A minibinder against a plant SHSP domain-containing protein

The surface covered by the binder was a patch of β-strands and adjoining loops, where exposed backbone and nonpolar side chains lay between arginines. It belonged to a small heat shock protein (SHSP) domain-containing protein from the flowering plant group Mesangiospermae, and the sequence used may be just one domain of that protein. All structures and changes in binding described here were computed, and none was checked by experiment.

Target sequence: MPLNEPMMNDKGSNSTPKHKKLKSIGLPKPRPQTCTDLVVSPEGAENQSVADVVDDGPIADWVKITVKETKNSFEVFALVPGLLRHEVRIQSDPAGRLIITGEPEQLDNPWGITPFKKIVSLPSRIDPLRTSAVISLHGRVFIRAPFEQ

Starting binder, 67 residues: GFSYDDYEPIPVYTDDYVYLYPFDKAKSKKEAKRKGRKFLEKYLNKKEYRLEIYERNGWYYFRFKRR

This is the structural model for those sequences.
């Protein structure tokens, strides 16, 4: 599949692993609690949270999600270890909801990966027409959700 | 610029359509159809989805609607 490289989202390309930079992660080694502590604490922490991340159904704490806001989009990074492209589904809603669903075909896998559904509530409206998502062989999912026009 | 060398696109589902954006825009409707047909064949089921071309800001894109 020839990806055109998202050059049109130039600043997103700046998201190489700058672990340190970031509001997103208390990146130092001692903070590997949740990948969503970009906006902090238990997701749903009110008025100051940039995005709420909750499970619809069983808790899937091994799925780490980080959300960053750029000048014109939200960038969502999800670690879904052990899942292949066809086992991950992304849904986008103009009200700012992103739903990340994982359905492993091998439910008896030795890694304990089970089905999950994460609901990411972004703080403002987005444009599903331009929302993009990609996944790597290492189970890294990157979603870019531009603000609505 | 940065690129994700080992990444593949994931379809994004909405209430009305399935999208694959932004990597497959085209300067002509014909090119968008060609790209969309390849995507449909590789990643979706043409018995369940049909290809639609739409235009935005001078570019042509493709999306899919359930039959």
């Amino acid at each position: 599949m020839p990806l055109n490289e998202p050059m049109m989202n130039d600043k997103g390309s700046n998201s190489t692993p700058k672990h340190k930079k970031l509001k997103s992660i208390g990146l130092p080694k001692p903070r590997p609690q949740t990948c969503t502590d970009l906006v902090v604490s238990p997701e749903g922490a009110e008025n100051q949270s940039v995005a709420d991340v909750v499970d619809d159904g069983p808790i899937a704490d091994w799925v780490k999600i980080t959300v960053k806001e750029t000048k014109n989009s939200f960038e969502v990074f999800a670690l879904v270890p052990g899942l292949l492209r066809h086992e991950v589904r992304i849904q986008s809603d103009p009200a700012g909801r992103l739903i990340i669903t994982g359905e492993p075909e091998q439910l008896d896998n030795p890694w304990g990966i089970t089905p999950f559904k994460k609901i990411v509530s972004l703080p403002s409206r987005i444009d599903p027409l331009r929302t993009s998502a990609v996944i790597s062989l290492h189970g890294r999912v990157f979603i870019r959700a531009p603000f609505e026009q | 610029g940065f690129s994700y060398d080992d990444y593949e696109p994931i379809p994004v589902y909405t209430d009305d359509y399935v999208y694959l954006y932004p990597f497959d825009k085209a300067k002509s409707k014909k090119e968008a159809k060609r790209k969309g047909r390849k995507f449909l064949e590789k990643y979706l089921n043409k018995k369940e989805y049909r290809l639609e071309i739409y235009e935005r800001n001078g570019w042509y894109y493709f999306r899919f609607k359930r039959r």

In the starting model, binder E8, I10 and Y13 formed backbone hydrogen bonds with target I135, A133, I90 and S92, much as neighboring strands do in a sheet. Binder Y4 and Y7 lay against target V134, while binder Y19, Y21 and R56 met the target loop around L129 and R130. At each step, a script made one or more mutations in the baseline, meaning the best binder so far, and the result was compared with that baseline.

Step 1, R56H, ranked far lower. Binder R56, in the third strand, had formed a salt bridge with target D127 and rested against target R130 despite their like charges. The variant could not be placed on the target with confidence. Histidine is shorter and mostly neutral, so it probably could not maintain the salt bridge.

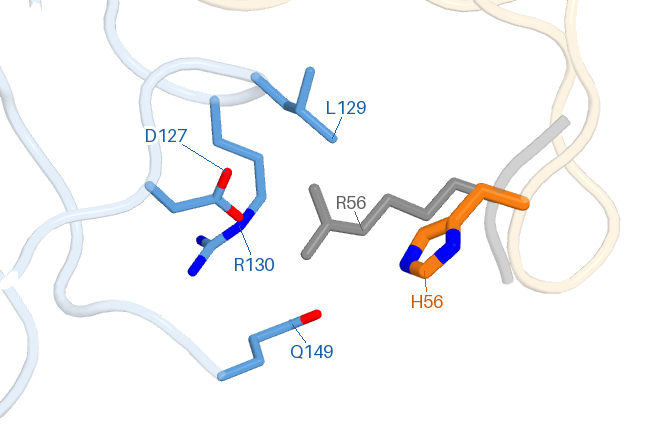
R56H overlaid on the baseline pose near target D127, L129 and R130, with the old side chain in gray, the new one in orange and target residues in blue. Dashes in these pictures mark polar contacts in a single prediction; the description keeps to bonds found in a majority of the models.

In step 2, K25R made the design much less likely to bind, by the model. Binder K25 sat in a loop without lasting contact with the target, and arginine kept its charge, yet no reliable complex emerged. The contacts offered no explanation.

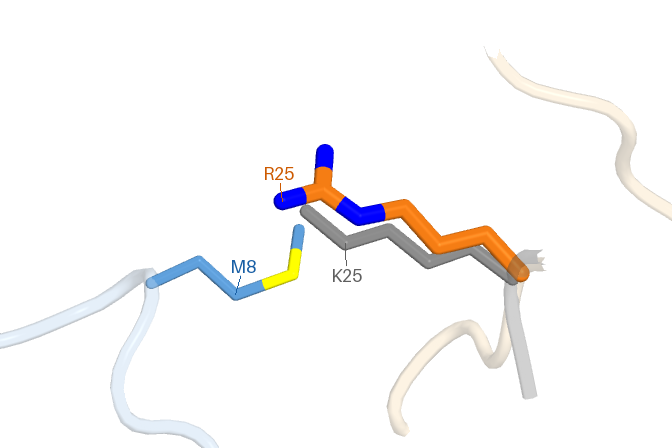
K25R overlaid on the baseline pose, with target M8.

With D6R in step 3, predicted affinity decreased sharply. Binder D6, in the N-terminal loop, had only grazed target I135, S136 and L137, and the variant's position was uncertain. A long, positive side chain may have fitted poorly there.

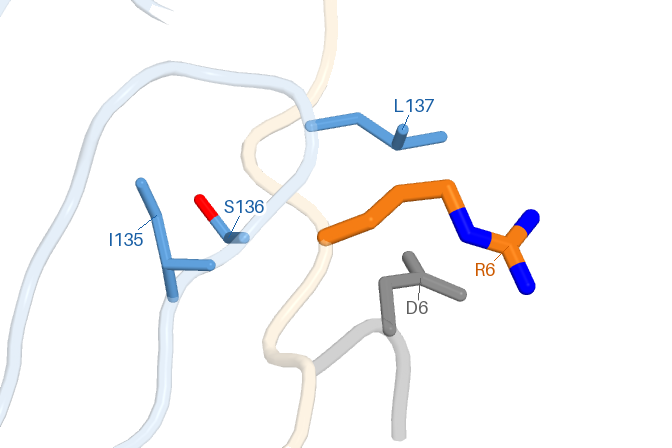
D6R overlaid on the baseline pose beside target I135, S136 and L137.

Step 4 combined S3W+Y19W+K25Y+K35H and ranked far below the baseline. Of these binder positions, only Y19 in the second strand had a steady partner, target L129. S3 and K25 were in loops and K35 in the helix. With no dependable pose, the loss could not be assigned to any one mutation.

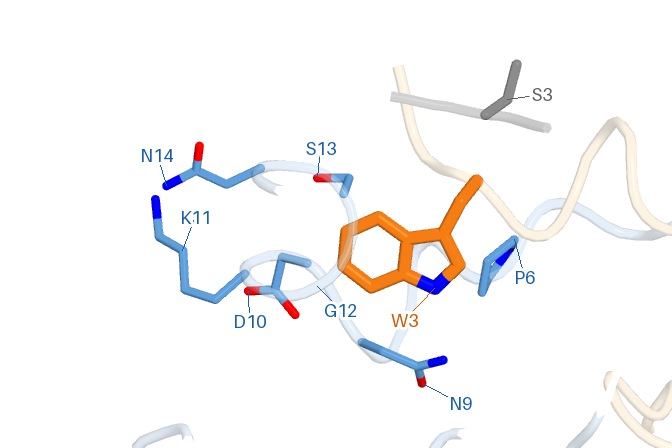
S3W overlaid on the baseline pose, with target P6 and N9 through N14.

R56Y, in step 5, greatly decreased predicted affinity and left the binding geometry unresolved. Tyrosine can lie flat against an arginine such as target R130, but has no positive charge to offer target D127. Together with the histidine result, this suggested that the starting design relied on arginine's charge or reach here.

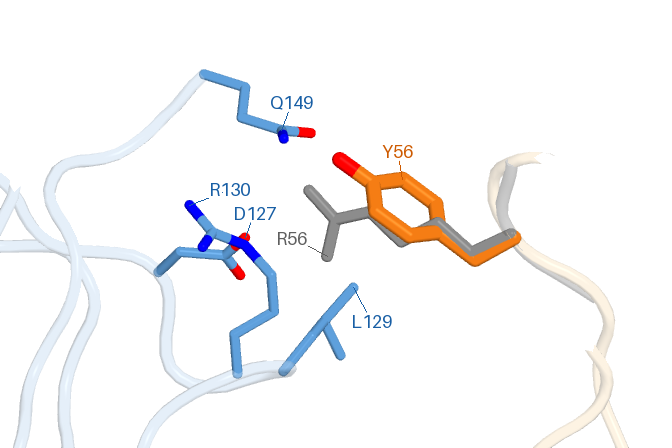
R56Y overlaid on the baseline pose near target D127, L129 and R130.

Step 6 introduced Y7F+P9R+Y21K+F23M, and the model judged the design far less likely to bind. Binder Y7 had lain across target V134, I135, S136 and R140, and binder Y21 against target R130. Binder P9 had been in slight contact and F23 in no steady contact. The variant had no convincing pose. Two new positive charges facing an arginine-bearing surface were a plausible cause, though neither was isolated in this step.

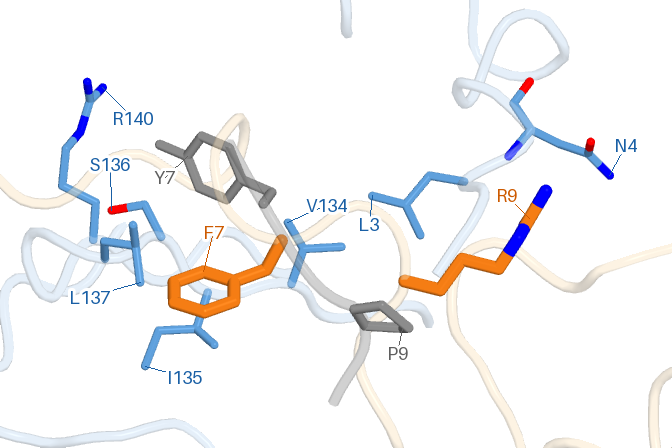
Y7F and P9R overlaid on the baseline pose, with target V134, I135, S136, L137 and R140.

Step 7 was E8R, which ranked much lower. Binder E8 had leaned on target R85 while its backbone bonded to target I135. No trustworthy complex was predicted after the change. Reversing the charge beside R85 presumably turned attraction into repulsion, right where the backbones paired.

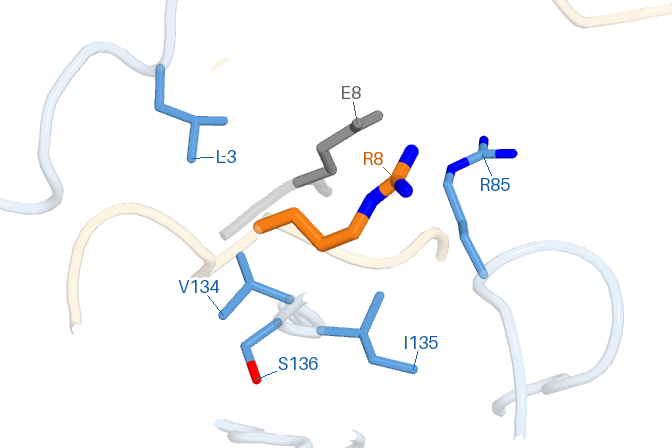
E8R overlaid on the baseline pose near target R85, V134 and I135.

For P11W+F23H+D24E+R63L in step 8, predicted affinity decreased steeply. Binder P11 had brushed target R85 and I90, and the other positions had no regular target partners. The variant could not be positioned reliably. Swapping a rigid proline for a bulky tryptophan might have disturbed the pairing segment, but the other mutations could also have been responsible.

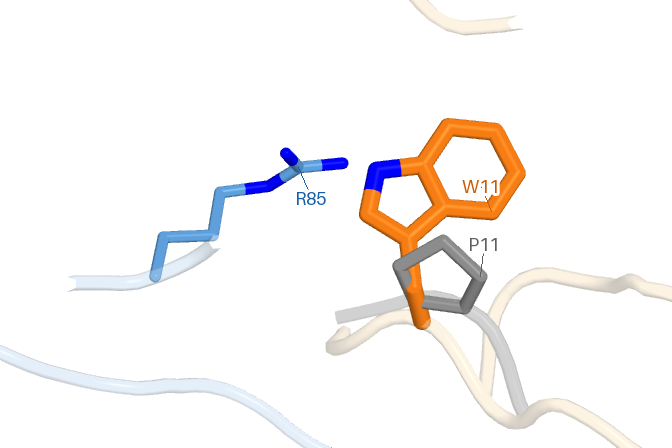
P11W overlaid on the baseline pose next to target R85.

Step 9, F23D, ranked far higher and became the baseline. Neither phenylalanine nor aspartate at this binder loop position held a steady contact with the target. The pose shifted, and binder Y4, I10 and V12 lost their packing against target F142, V141 and I90, respectively. The contacts therefore did not explain the gain. A negative charge may have suited the positive character of the site, or altered the shape of the loop.

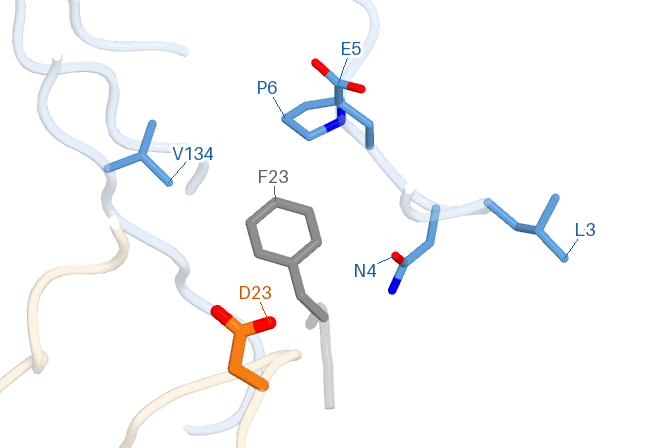
F23D, shown with target L3, N4, E5, P6 and V134.

In step 10, D6E+E8W+P22N+Y43F was much less likely to bind than the F23D baseline, by the model. In that baseline, target R85 had formed a salt bridge with binder E8 and a hydrogen bond with binder Y43 in the helix. Binder D6 and P22 had touched the target only lightly. Tryptophan lacks the charge and phenylalanine the hydroxyl, so leaving R85 without these polar partners may have contributed. The variant gave no clear pose, and the individual effects remained unknown.

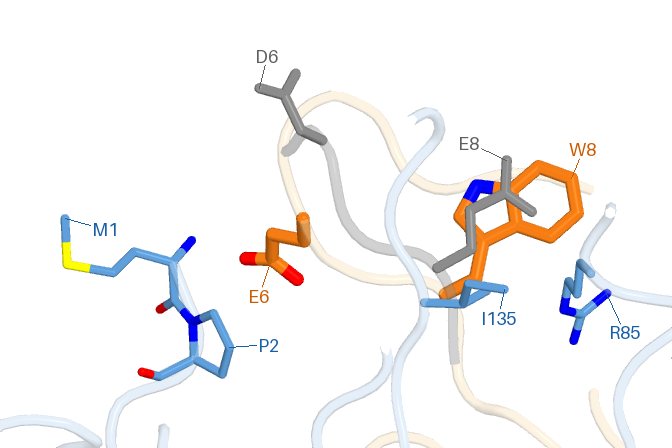
E8W and D6E overlaid on the baseline pose, with target R85 and I135.

F2E, in step 11, left predicted affinity about unchanged and was not kept. The pose moved, but neither side chain near the binder's N-terminus engaged the target consistently. Extra negative charge evidently did not help everywhere.

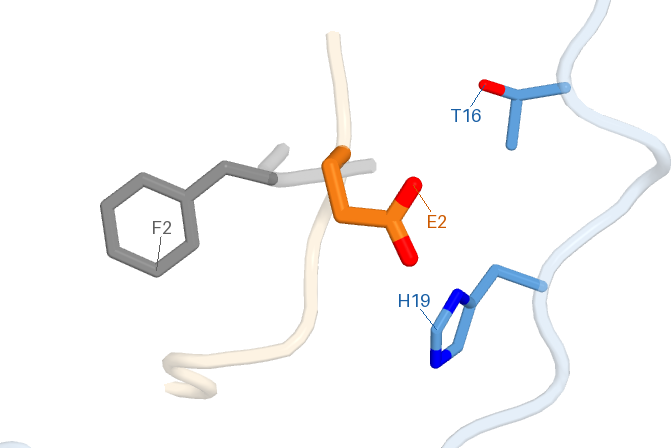
F2E near target T16 and H19, with the previous binder overlaid on the new pose.

Step 12 tried D6Y and ranked far lower. The light contact of binder D6 with target I135, S136 and L137 gave way to an undetermined pose. Since neutral tyrosine fared as badly as arginine, bulk or the loss of a small polar group seemed a likelier cause than positive charge alone.

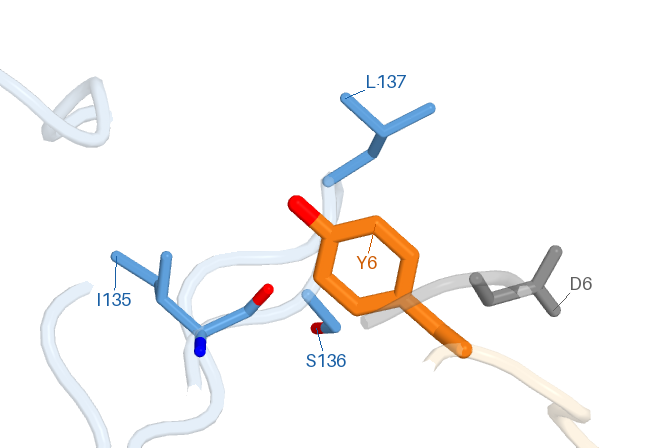
D6Y overlaid on the baseline pose beside target I135, S136 and L137.

With Y4I in step 13, the design was about as likely to bind, by the model, and the baseline stayed. Binder Y4 by then only skimmed target E5, and isoleucine found no lasting partner. The ring that had packed against the target in the starting model appeared dispensable in this one.

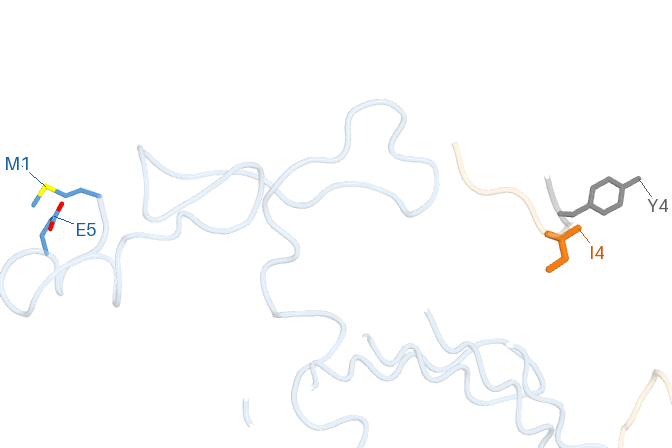
Y4I, shown with target M1 and E5.

In step 14, Y19E decreased predicted affinity. Binder E19 still lay against target L129, but the pose shifted and binder Y21 left target R130. Binder I10 and V12 regained target V141 and I90, and binder Y17 picked up target L129. These additions did not make up the loss, perhaps because a charged carboxylate is a poor cover for a leucine.

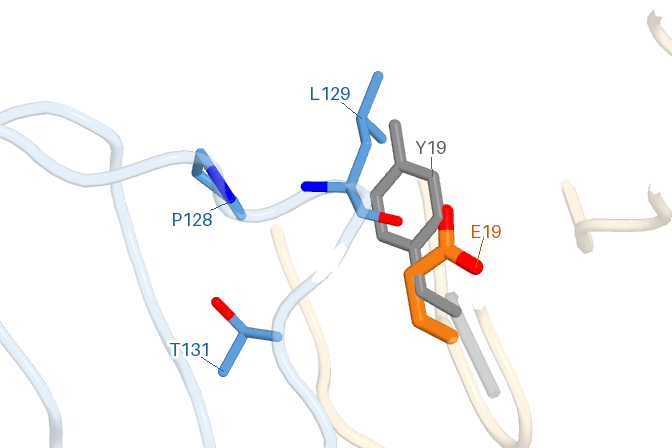
Y19E near target P128, L129 and T131, with the previous binder overlaid on the new pose.

Step 15, V12A, made binding far less likely, by the model. Binder V12, in the first strand, had packed against target T131 and S132, and the alanine variant had no settled pose. Valine's branched side chain both fills space and favors a strand conformation, and either property could have supported the neighboring backbone bonds.

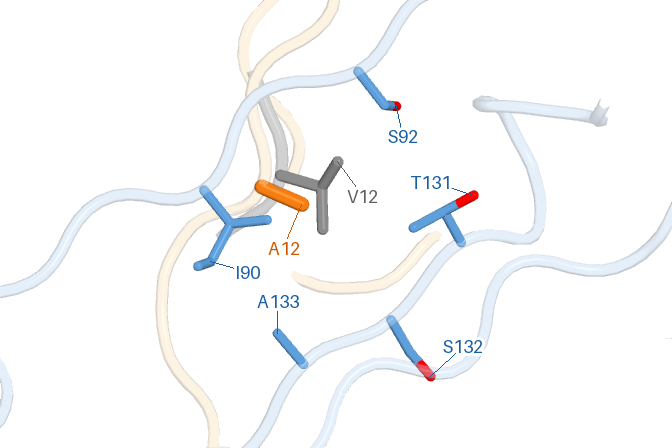
V12A among target I90, S92, T131, S132 and A133.

Step 16 brought in D6N+D15G+Y19M+L20F, and predicted affinity increased greatly. All four mutations joined F23D in the baseline. Binder N6 grazed the same target residues as aspartate had, and G15, like D15, had no steady partner. Binder M19 kept the contact with target L129 using a flexible, nonpolar side chain, and F20 newly brushed target R85. Elsewhere, binder I10 gained target V141, binder V12 gained target I90 and A133, and binder Y21 lost target R130. Closer nonpolar packing may have helped, but most of these changes had also accompanied Y19E, so they were not a full explanation. No single mutation could be credited.

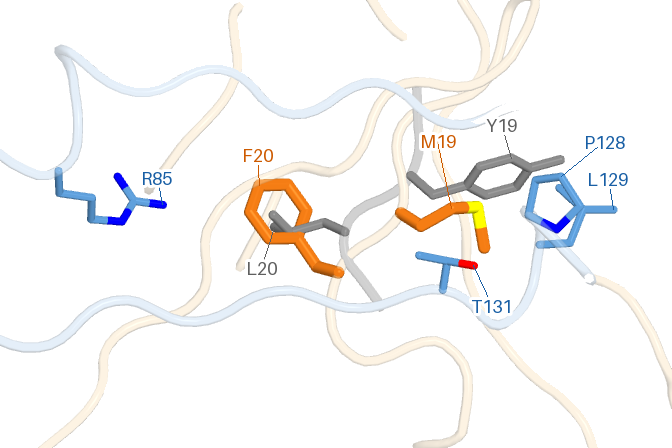
Y19M and L20F, shown with target R85, P128, L129 and T131.

In step 17, F2Q+Y7K+P9L+Y21L ranked lower than this new baseline. Binder Y7 had covered target V134, I135 and S136, whereas lysine reached only V134. Binder L9 kept proline's backbone hydrogen bond to target R85, L21 lost a faint contact with target V134, and position 2 stayed unengaged. Binder V12 also came away from target A133, and binder P22 from target T131. Losing the broad ring at position 7 was one possible cause among the four changes.

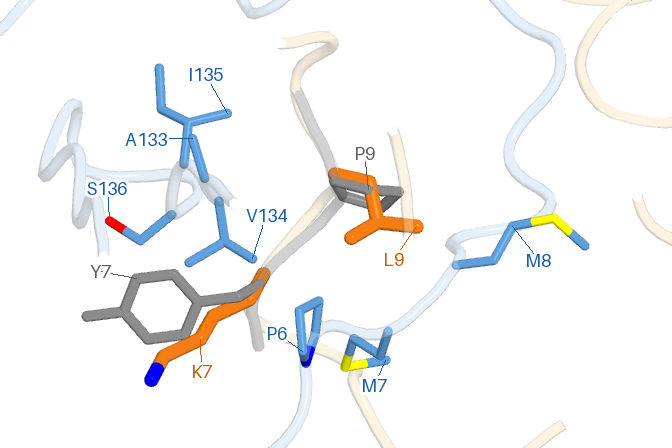
Y7K and P9L, shown with target A133, V134, I135 and S136.

Step 18 applied N6R+E8R+Y17S+M19P, and predicted affinity decreased heavily. Binder Y17 and M19 had both packed on target L129, E8 had met target R85 and I135, and N6 had been at the fringe of the site. No credible pose remained. Arginine at 6 and at 8 had each ranked far lower alone. In addition, serine offers little surface to a leucine and proline tends to break a strand, so several causes were plausible.

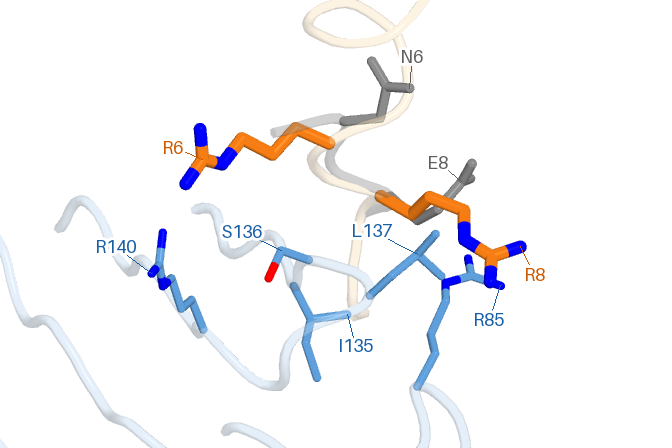
E8R and N6R, shown with target R85, I135, S136, L137 and R140.

P9R, in step 19, ranked far lower and was not kept. Binder R9 retained the backbone hydrogen bond to target R85, added a hydrogen bond to target S132 and packed on target V134, while binder I10 gained target R85. However, I10 lost target V141, binder P22 lost target T131, and a salt bridge present in the baseline between binder D23 and target R130 disappeared. The new local contacts apparently did not repay these losses, and proline's rigidity may have helped hold the segment in place.

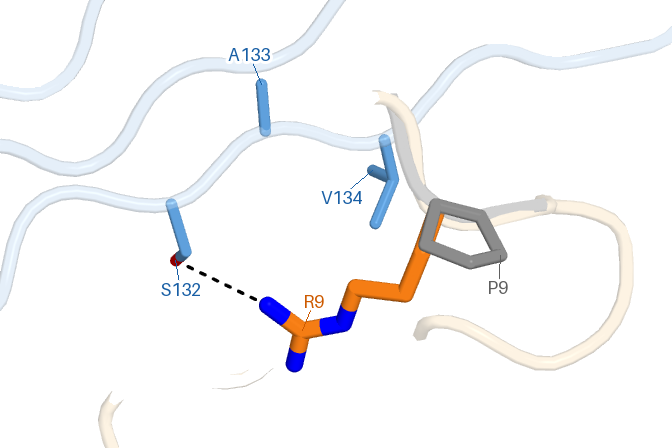
P9R beside target S132, A133 and V134.

The best design overall was the one from step 16, carrying D6N+D15G+Y19M+L20F+F23D. It ranked far above the starting binder and had a confidently predicted interface.

Final binder: GFSYDNYEPIPVYTGDYVMFYPDDKAKSKKEAKRKGRKFLEKYLNKKEYRLEIYERNGWYYFRFKRR

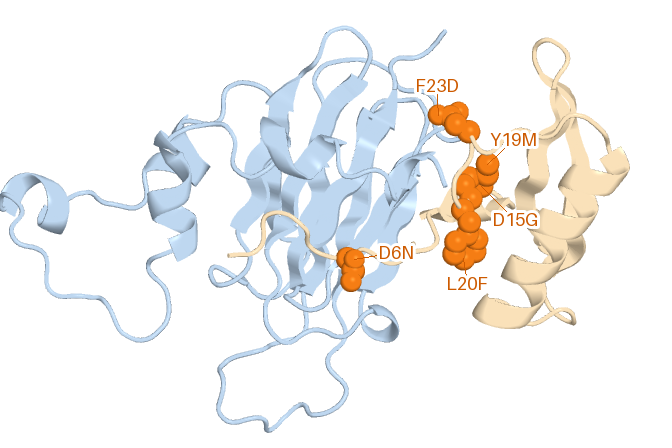
The whole final complex, with the target in pale blue, the binder in pale orange and side chains that differ from the start as orange spheres.

Overall, the predictions favored a binder that paired its backbone with the target's strands, through binder E8, I10 and Y13 against target I135, A133, I90 and S92. Branched nonpolar side chains accompanied this pairing, with I10 reaching target V141 and V12 packed among target I90, T131, S132 and A133. Of these two, only V12 was tested. The preferred design also kept tyrosine at 7 over target V134 to S136, proline at 9, and uncharged packing groups, Y17 and M19, on target L129.

Around the target's arginines, the predictions favored acidic or polar partners, with binder E8 and Y43 near R85 and binder D23 near R130. Binder R56 was the exception, preferred to both ring replacements in the starting design, although its salt bridge to target D127 was absent from the final model. Position 6 did best with a small polar side chain, and positions 2 and 4 tolerated the single changes tried. The changes to avoid, by the model, were arginine at 6, 8, 9 or 25, tyrosine at 6, a smaller side chain at 12, and a negative charge at 19 against target L129.